Notebook on a 94-residue minibinder against a plasmid stabilization system protein

The target was a plasmid stabilization system protein from the Patescibacteria group; the sequence used may be a single domain of it. The binder covered a surface built mostly from target helices between F9 and V33, edged by the loop residues H3, F4 and L5. Its middle was greasy, with F9, F13, I25, L28 and V32. Toward one side lay the positive charges of R18, K21 and K23, while E10 supplied a negative one. All structures and all verdicts on binding here were computed, and no experiment stands behind them.

Target sequence: MQHFLSKQFEKSFSKLSRGVKSKAIGQLTIFVVDHMDVRLNNHSLAGKWSNYRSINITGNIRAIYIEVNENTARFVDIGSHPKLYG

The starting design met this surface with two of its three helices. From helix 1, D7 (in the loop just before it), D11 and D15 faced the target's R18 and K21, R22 paired with E10, and L18 and F21 reached the greasy middle. From helix 3, I72, L76, L78, Y79 and L82 lay along the target's S22, I25, T29 and I30. Helix 2 made no listed contact.

Starting design: NDDDDDDDEFDKLLDQALRFFRLIQQAKGNKSAMRKLLKSNKDQIEKFIKFFEKQKEKLKAKPKPDKEEKDIIGGLALYMDLLKKIYKEFMEEQ

Folding the sequences together gives this model.
């Protein structure tokens, strides 16, 4: 799966702790190889995030993306559950 | 004091990892752009790889490695494998 990172994603990423940044890079690498890898817990979202998907970064941190087409994803944000959904 | 500099280097390593990850994604599908990107950043990429291997060896040598350090090295290891494969593919020896 090809992907690119939005400006908002990069802004949110820059505020993450060192450990979370490392986890995010690791999870994004897994995503490039196999976006449905079980370690990602990749799943669709509902409500205001309908048409978007989520992958896990840490227990609290998620990365949100939308499929631009069958082979391309755009990551739109990263953060904790309250920041993203609340 | 001297060991505190290793933590600053680790933060720089993470910042560089995201920077190169982003740049590689932007050059995807364009072999000429990818080769130019890699050549322009050759020294930084090589320093990044060497520093990662140093941290990995330090962690491997610990009798009881810290969980956070283990997680950080583990997360970066997959990226490093991807970066090395891309680097070899486009930089070709001679």

1. The first design carried one edit, Y79L, on binder helix 3. Y79 had rested against the target's I25. The edit is predicted to be advantageous, and it was carried forward as the current lead. L79 kept the contact with I25, while the binder's A17 and F21 also came to touch I25 and Q25 reached F4. A plausible reason is that leucine is wholly nonpolar, like I25, whereas tyrosine carries a polar hydroxyl.

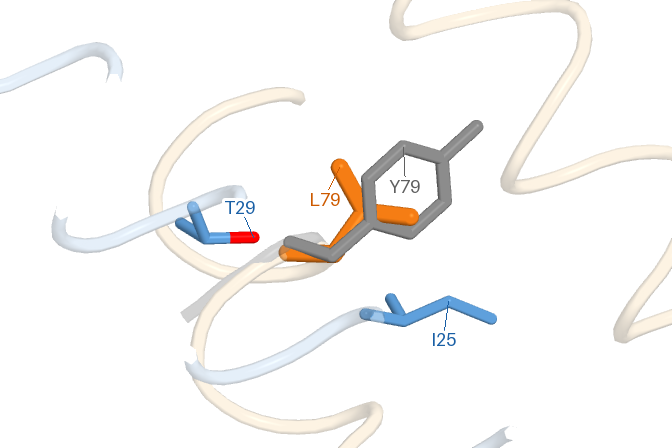
Close-up of Y79L with the target's I25 and T29; the old side chain is gray, the new one orange and the target's residues blue. Dashes in these pictures mark polar contacts in a single prediction; some don't hold up in repeat predictions, and the text doesn't count them.

2. Two edits came together, D11N on helix 1 and G75Q on helix 3. D11 had held a salt bridge with the target's R18; G75 had only grazed S22, I25 and G26. Against the current lead, the pair is predicted to strengthen binding, and both edits were kept in the new lead. N11 gave up the salt bridge and hydrogen-bonded to K21 instead, while Q75 lay against S22, K23 and G26. Glutamine's longer side chain probably offered contact that glycine could not, though the design does not show which edit mattered more.

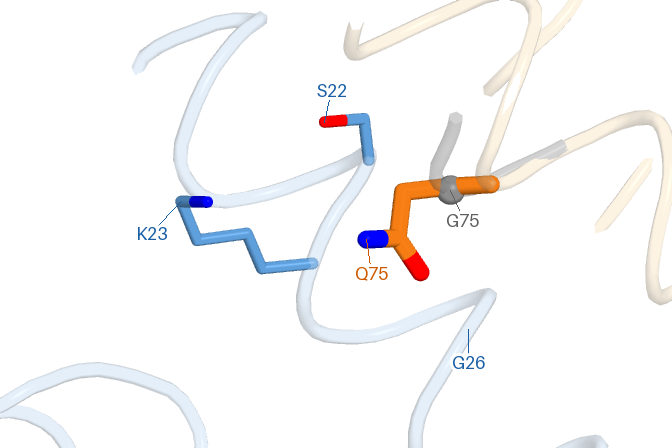
Close-up of G75Q with the target's S22, K23 and G26.

3. The single edit F21G removed a large aromatic side chain from the middle of helix 1. In the current lead, F21 touched the target's H3, I25, L28, T29 and V32, and its backbone hydrogen-bonded to H3. The edit is predicted to be severely damaging, and the lead stayed as it was. G21 had no lasting contact with the target, and the neighboring L18, I24 and Q25 each lost a contact too. Since nothing else was changed, the loss can be put down to this position, most likely because glycine has no side chain to fill the space.

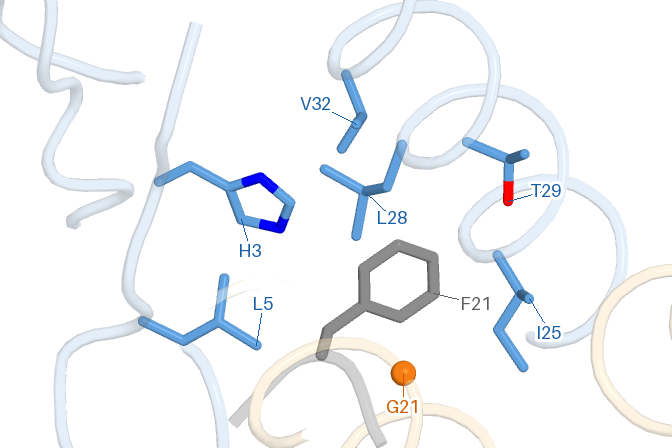
Close-up of F21G with the target's H3, L5, I25, L28, T29 and V32.

4. L18D and F21W were tried together on helix 1. L18 sat among the target's L5, E10, F13 and I25, and F21 covered the patch described above. The combination is computed to be highly unfavorable, so the lead was unchanged. The model no longer placed the binder dependably, which leaves no new contacts to read. A negative charge among L5, F13 and I25, with the acidic E10 nearby, is a likely part of the trouble; the share due to tryptophan is unknown.

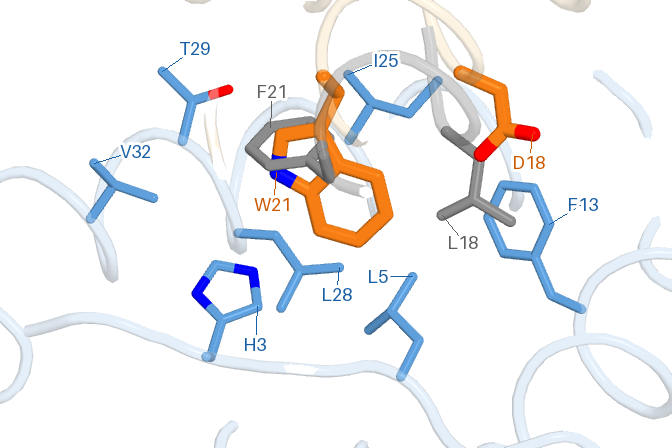
Close-up of F21W and L18D with the target's H3, L5, F13, I25, L28, T29 and V32.

5. This design joined Q55E on helix 2 to G74V on helix 3. Neither old residue touched the target. The pair is predicted to stabilize the complex relative to the current lead, and both edits were carried forward. Neither new residue touched the target either. Elsewhere, N11 came to rest against R18, F21 against F4 and L82 against V33, while F21 and I24 let go of H3. These shifts run both ways, so the contacts do not explain the gain.

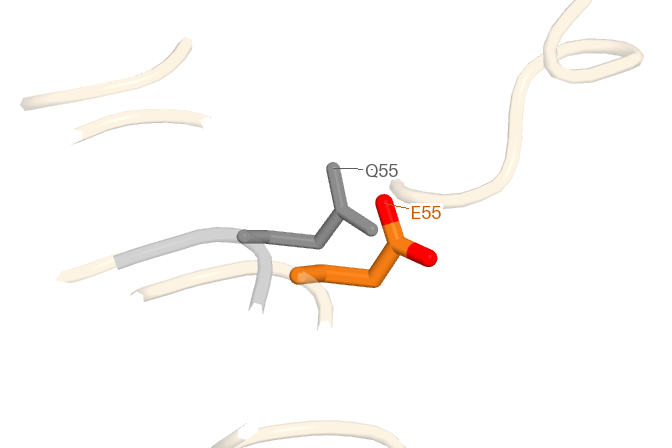
Close-up of Q55E, with no target residue near enough to be drawn.

6. Q25V on helix 1 was paired with F51Y on helix 2. Q25 had rested against the target's F4; F51 faced away from the target. The pair is predicted to weaken binding, and the lead was retained. V25 still touched F4. D7 replaced D8 as the salt-bridge partner of R18, N11 lost its contact with R18, and the side chains of K28 and E68 formed hydrogen bonds to the backbone of V32 and G19. With contacts both gained and lost, the decline has no clear cause.

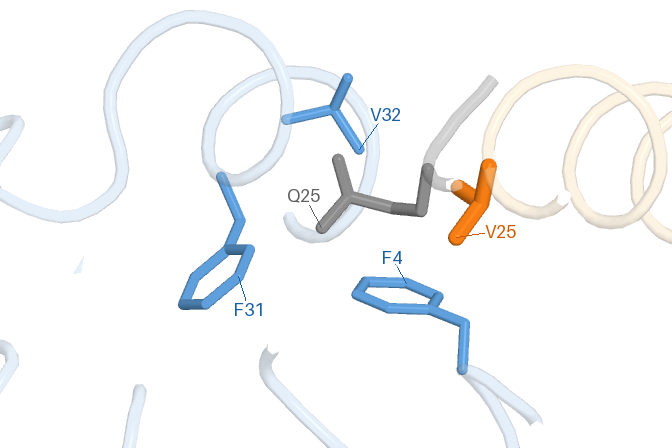
Close-up of Q25V with the target's F4, F31 and V32.

7. D71M, made alone, replaced an acidic residue on helix 3 that had no steady contact with the target. It is predicted to be tolerated, with no real change from the current lead, and it was not carried forward. M71 settled against G19 and K23, but D8 lost its salt bridge with R18. The new contact may simply have offset the lost one.

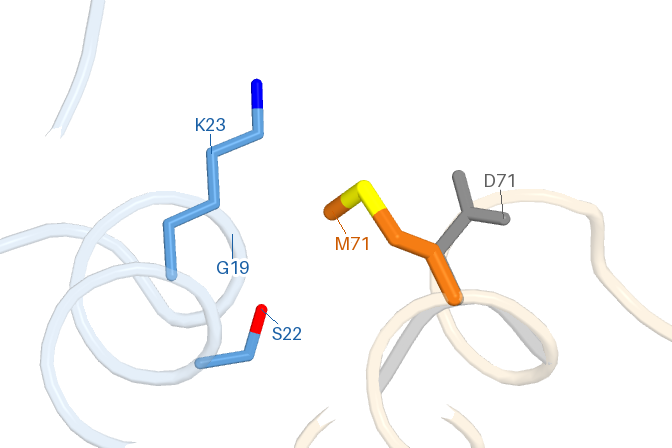
Close-up of D71M with the target's G19, S22 and K23.

8. L76Y and L79H changed two leucines on helix 3. L76 only brushed the target's I25, and L79 rested on it more fully. Together they are predicted to destabilize the complex badly, and the lead stood. No reliable placement remained. Both replacements are more polar than leucine, which probably fits poorly beside I25, but the two effects cannot be separated.

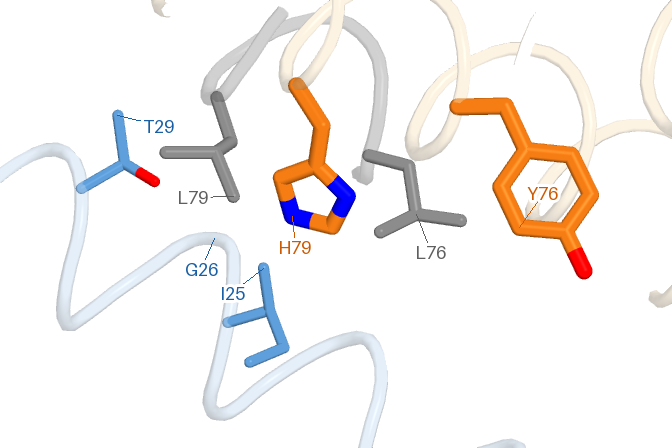
Close-up of L79H and L76Y, laid onto the earlier design's pose, with the target's I25, G26 and T29.

9. L18V on helix 1 came with L78A on helix 3. L18 touched the target's L5, F13 and I25; L78 touched G26 and T29. The pair is computed to be strongly unfavorable, and the lead did not change. The binder's position again became uncertain. Both edits shortened a nonpolar side chain, so lost contact area is a reasonable suspicion.

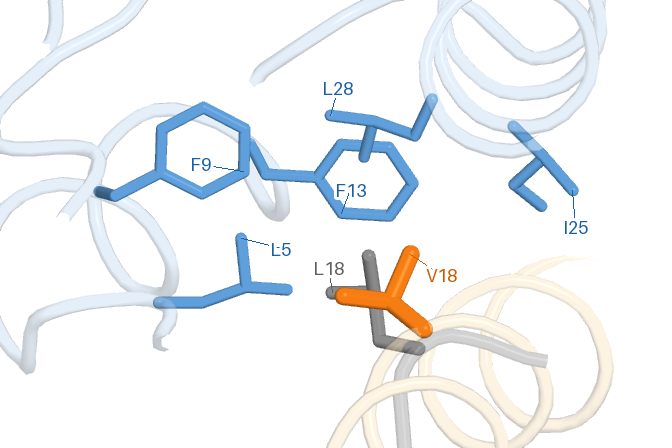
Close-up of L18V with the target's L5, F9, F13, I25 and L28.

10. L18V returned, this time beside L79H. The old leucines both touched the target's I25, and L18 also met L5 and F13. This combination too is predicted to be severely damaging, and it was set aside. The model gave no trustworthy contacts for either new residue. A smaller side chain at 18 and a more polar one at 79 would both be expected to suit greasy I25 less well.

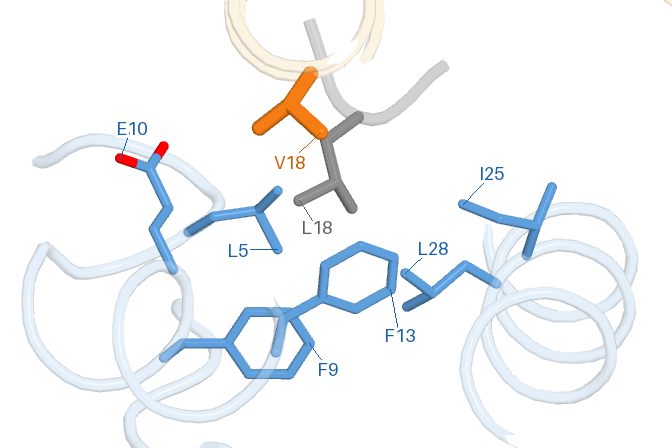
Close-up of L18V, laid onto the earlier design's pose, with the target's L5, F9, E10, F13, I25 and L28.

11. R19K on helix 1 and I49L on helix 2 were both conservative edits, at positions without steady target contact. Even so, they are predicted to weaken binding against the current lead, which was kept. Neither new residue reached the target. D7 took over from D8 at R18, Q25 gained H3, K28 gained Q2, and F21 lost F4. Nothing in these contacts accounts clearly for the decline.

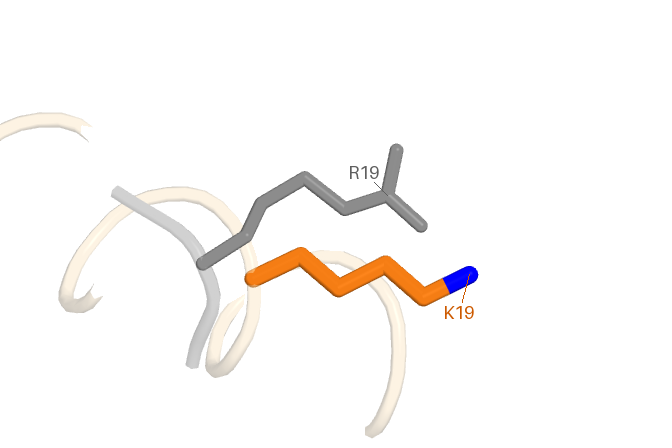
Close-up of R19K, with no target residue near enough to be drawn.

12. R19K was tried again, now with L76Y on helix 3. R19 had no steady target contact, and L76 grazed I25. The pair is predicted to be strongly destabilizing, and the lead held. The placement was no longer dependable. Because R19K had cost less in the company of I49L, the larger fall points toward L76Y, perhaps because tyrosine is bulkier and more polar, though neither edit was tested alone.

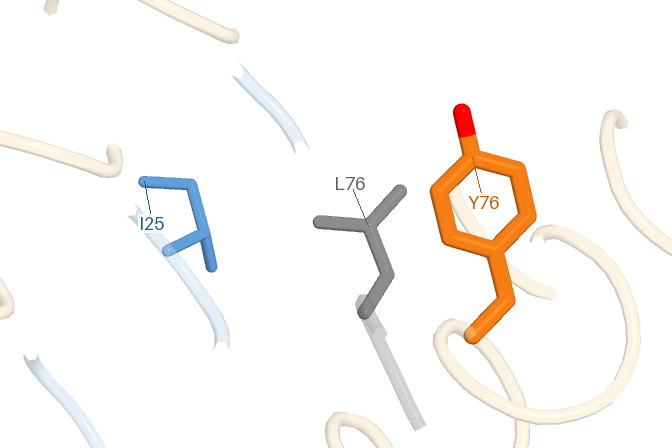
Close-up of L76Y, laid onto the earlier design's pose, with the target's I25.

13. F10E, near the start of helix 1, was combined with L18V. F10 only skimmed the target's R18, while L18 touched L5, F13 and I25. The result is computed to be very unfavorable, and the lead remained. Glutamate might have been expected to attract the positive R18, but no confident contact could be read. The smaller side chain at 18 is again a possible cause, and the effect of F10E stays unresolved.

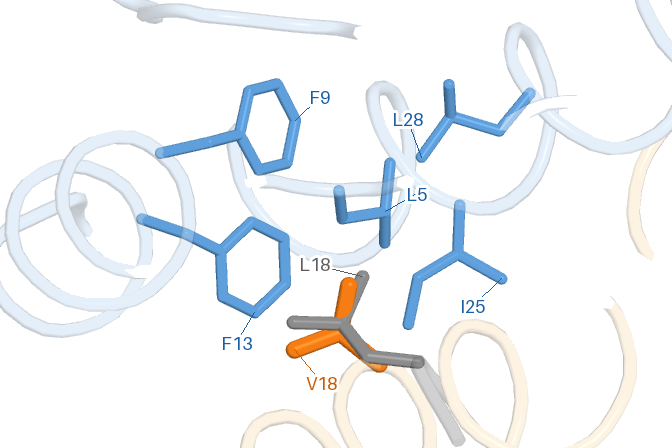
Close-up of L18V with the target's L5, F9, F13, I25 and L28.

14. L18Y and L79Y placed tyrosines on helices 1 and 3, the second undoing the earlier Y79L. L18 had touched the target's L5, F13 and I25, and L79 had touched I25. The pair is predicted to be severely damaging, so the lead was left alone. Here the contacts could still be read: Y18 kept L5 and F13 but lost I25, and Y79 kept I25. D8 and N11 also lost contact with R18, and N11 its hydrogen bond to K21. Tyrosine's added bulk and polarity may suit these leucine positions poorly.

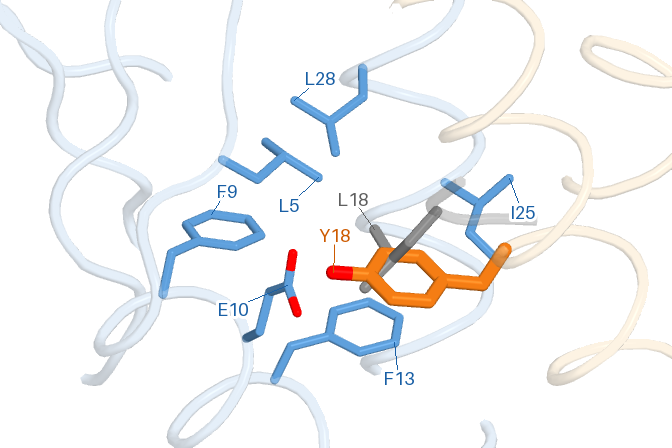
Close-up of L18Y with the target's L5, F9, E10, F13, I25 and L28.

15. Q25L on helix 1 was joined to Q75G on helix 3, which restored the original glycine. Q25 had touched the target's F4, and Q75 had lain against S22 and K23. Together they are predicted to weaken binding, and the lead was kept. L25 gained H3, L5 and V32, but G75 only grazed S22, K23 and G26. D7 again replaced D8 at R18. The contact given up by Q75 may have outweighed what L25 gained.

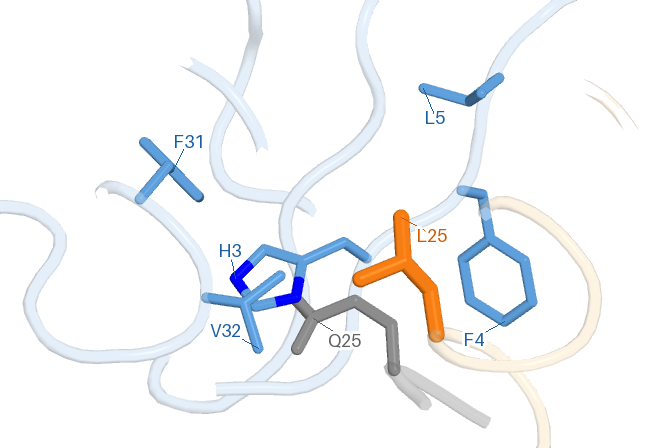
Close-up of Q25L with the target's H3, F4, L5, F31 and V32.

16. K28V, in the loop after helix 1, accompanied L76F on helix 3. K28 lightly touched the target's V32, and L76 lightly touched I25. The pair is computed to be highly unfavorable, and it was not carried forward. No dependable placement survived. Phenylalanine is nonpolar, so polarity cannot be the whole problem at 76; its larger size may matter, but K28V could also have contributed.

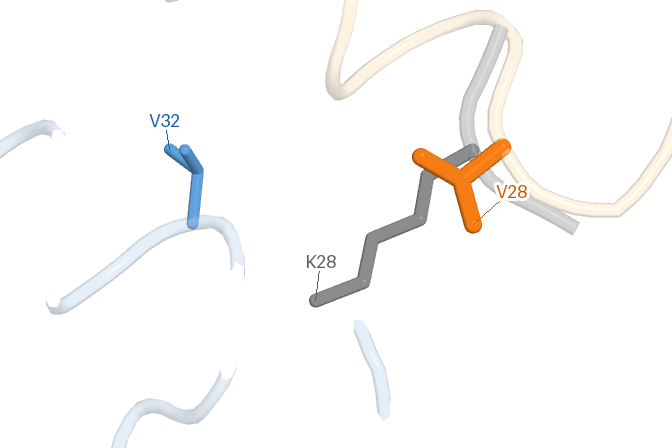
Close-up of K28V, laid onto the earlier design's pose, with the target's V32.

The best design overall was therefore the lead set by Q55E/G74V, which also carried Y79L, D11N and G75Q. It is predicted to bind far better than the starting design.

Final design: NDDDDDDDEFNKLLDQALRFFRLIQQAKGNKSAMRKLLKSNKDQIEKFIKFFEKEKEKLKAKPKPDKEEKDIIVQLALLMDLLKKIYKEFMEEQ

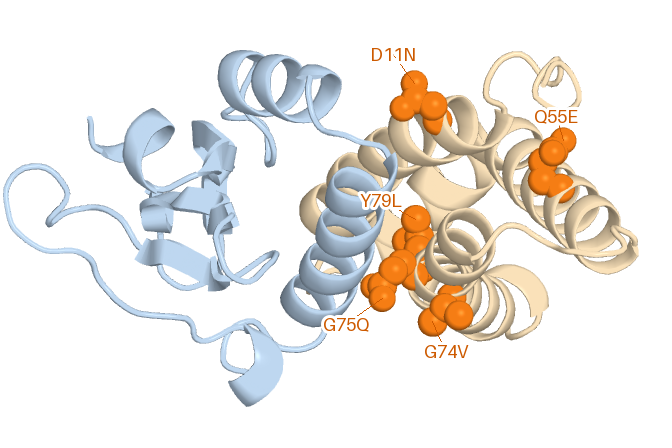
The whole final complex, with the target pale blue, the binder pale orange and the side chains that differ from the start shown as orange spheres.

What this target wants from a binder, as far as the predictions go, is a well-fitted greasy core with charge around it. They favor a large aromatic at binder position 21, over the target's F4, I25, L28, T29 and V32; its removal alone was severely damaging. They favor leucine at 18, facing L5, F13 and I25: aspartate, valine and tyrosine all fared much worse there, though always with a second edit. Leucine at 79 has firmer support, since it improved on tyrosine by itself, and histidine appeared only in failing pairs. Leucine at 76 also looks worth keeping, as tyrosine and phenylalanine both came with large losses, again in pairs.

Around that core, acidic residues suit R18 and K21, and R22 suits E10. The binder's D8, D15, E68 and E69 filled the acidic role in the final design. More acid is not always better, however: D11N was part of an improvement, and D71M was tolerated. Glutamine at 75, beside S22 and K23, appeared in a gain when added and in a loss when removed, each time with another edit. At 25, the nonpolar valine and leucine brought no gain in the pairs tried. The predictions advise against polar, shortened or oversized replacements for the core leucines, and against assuming that residues away from the interface are free to change.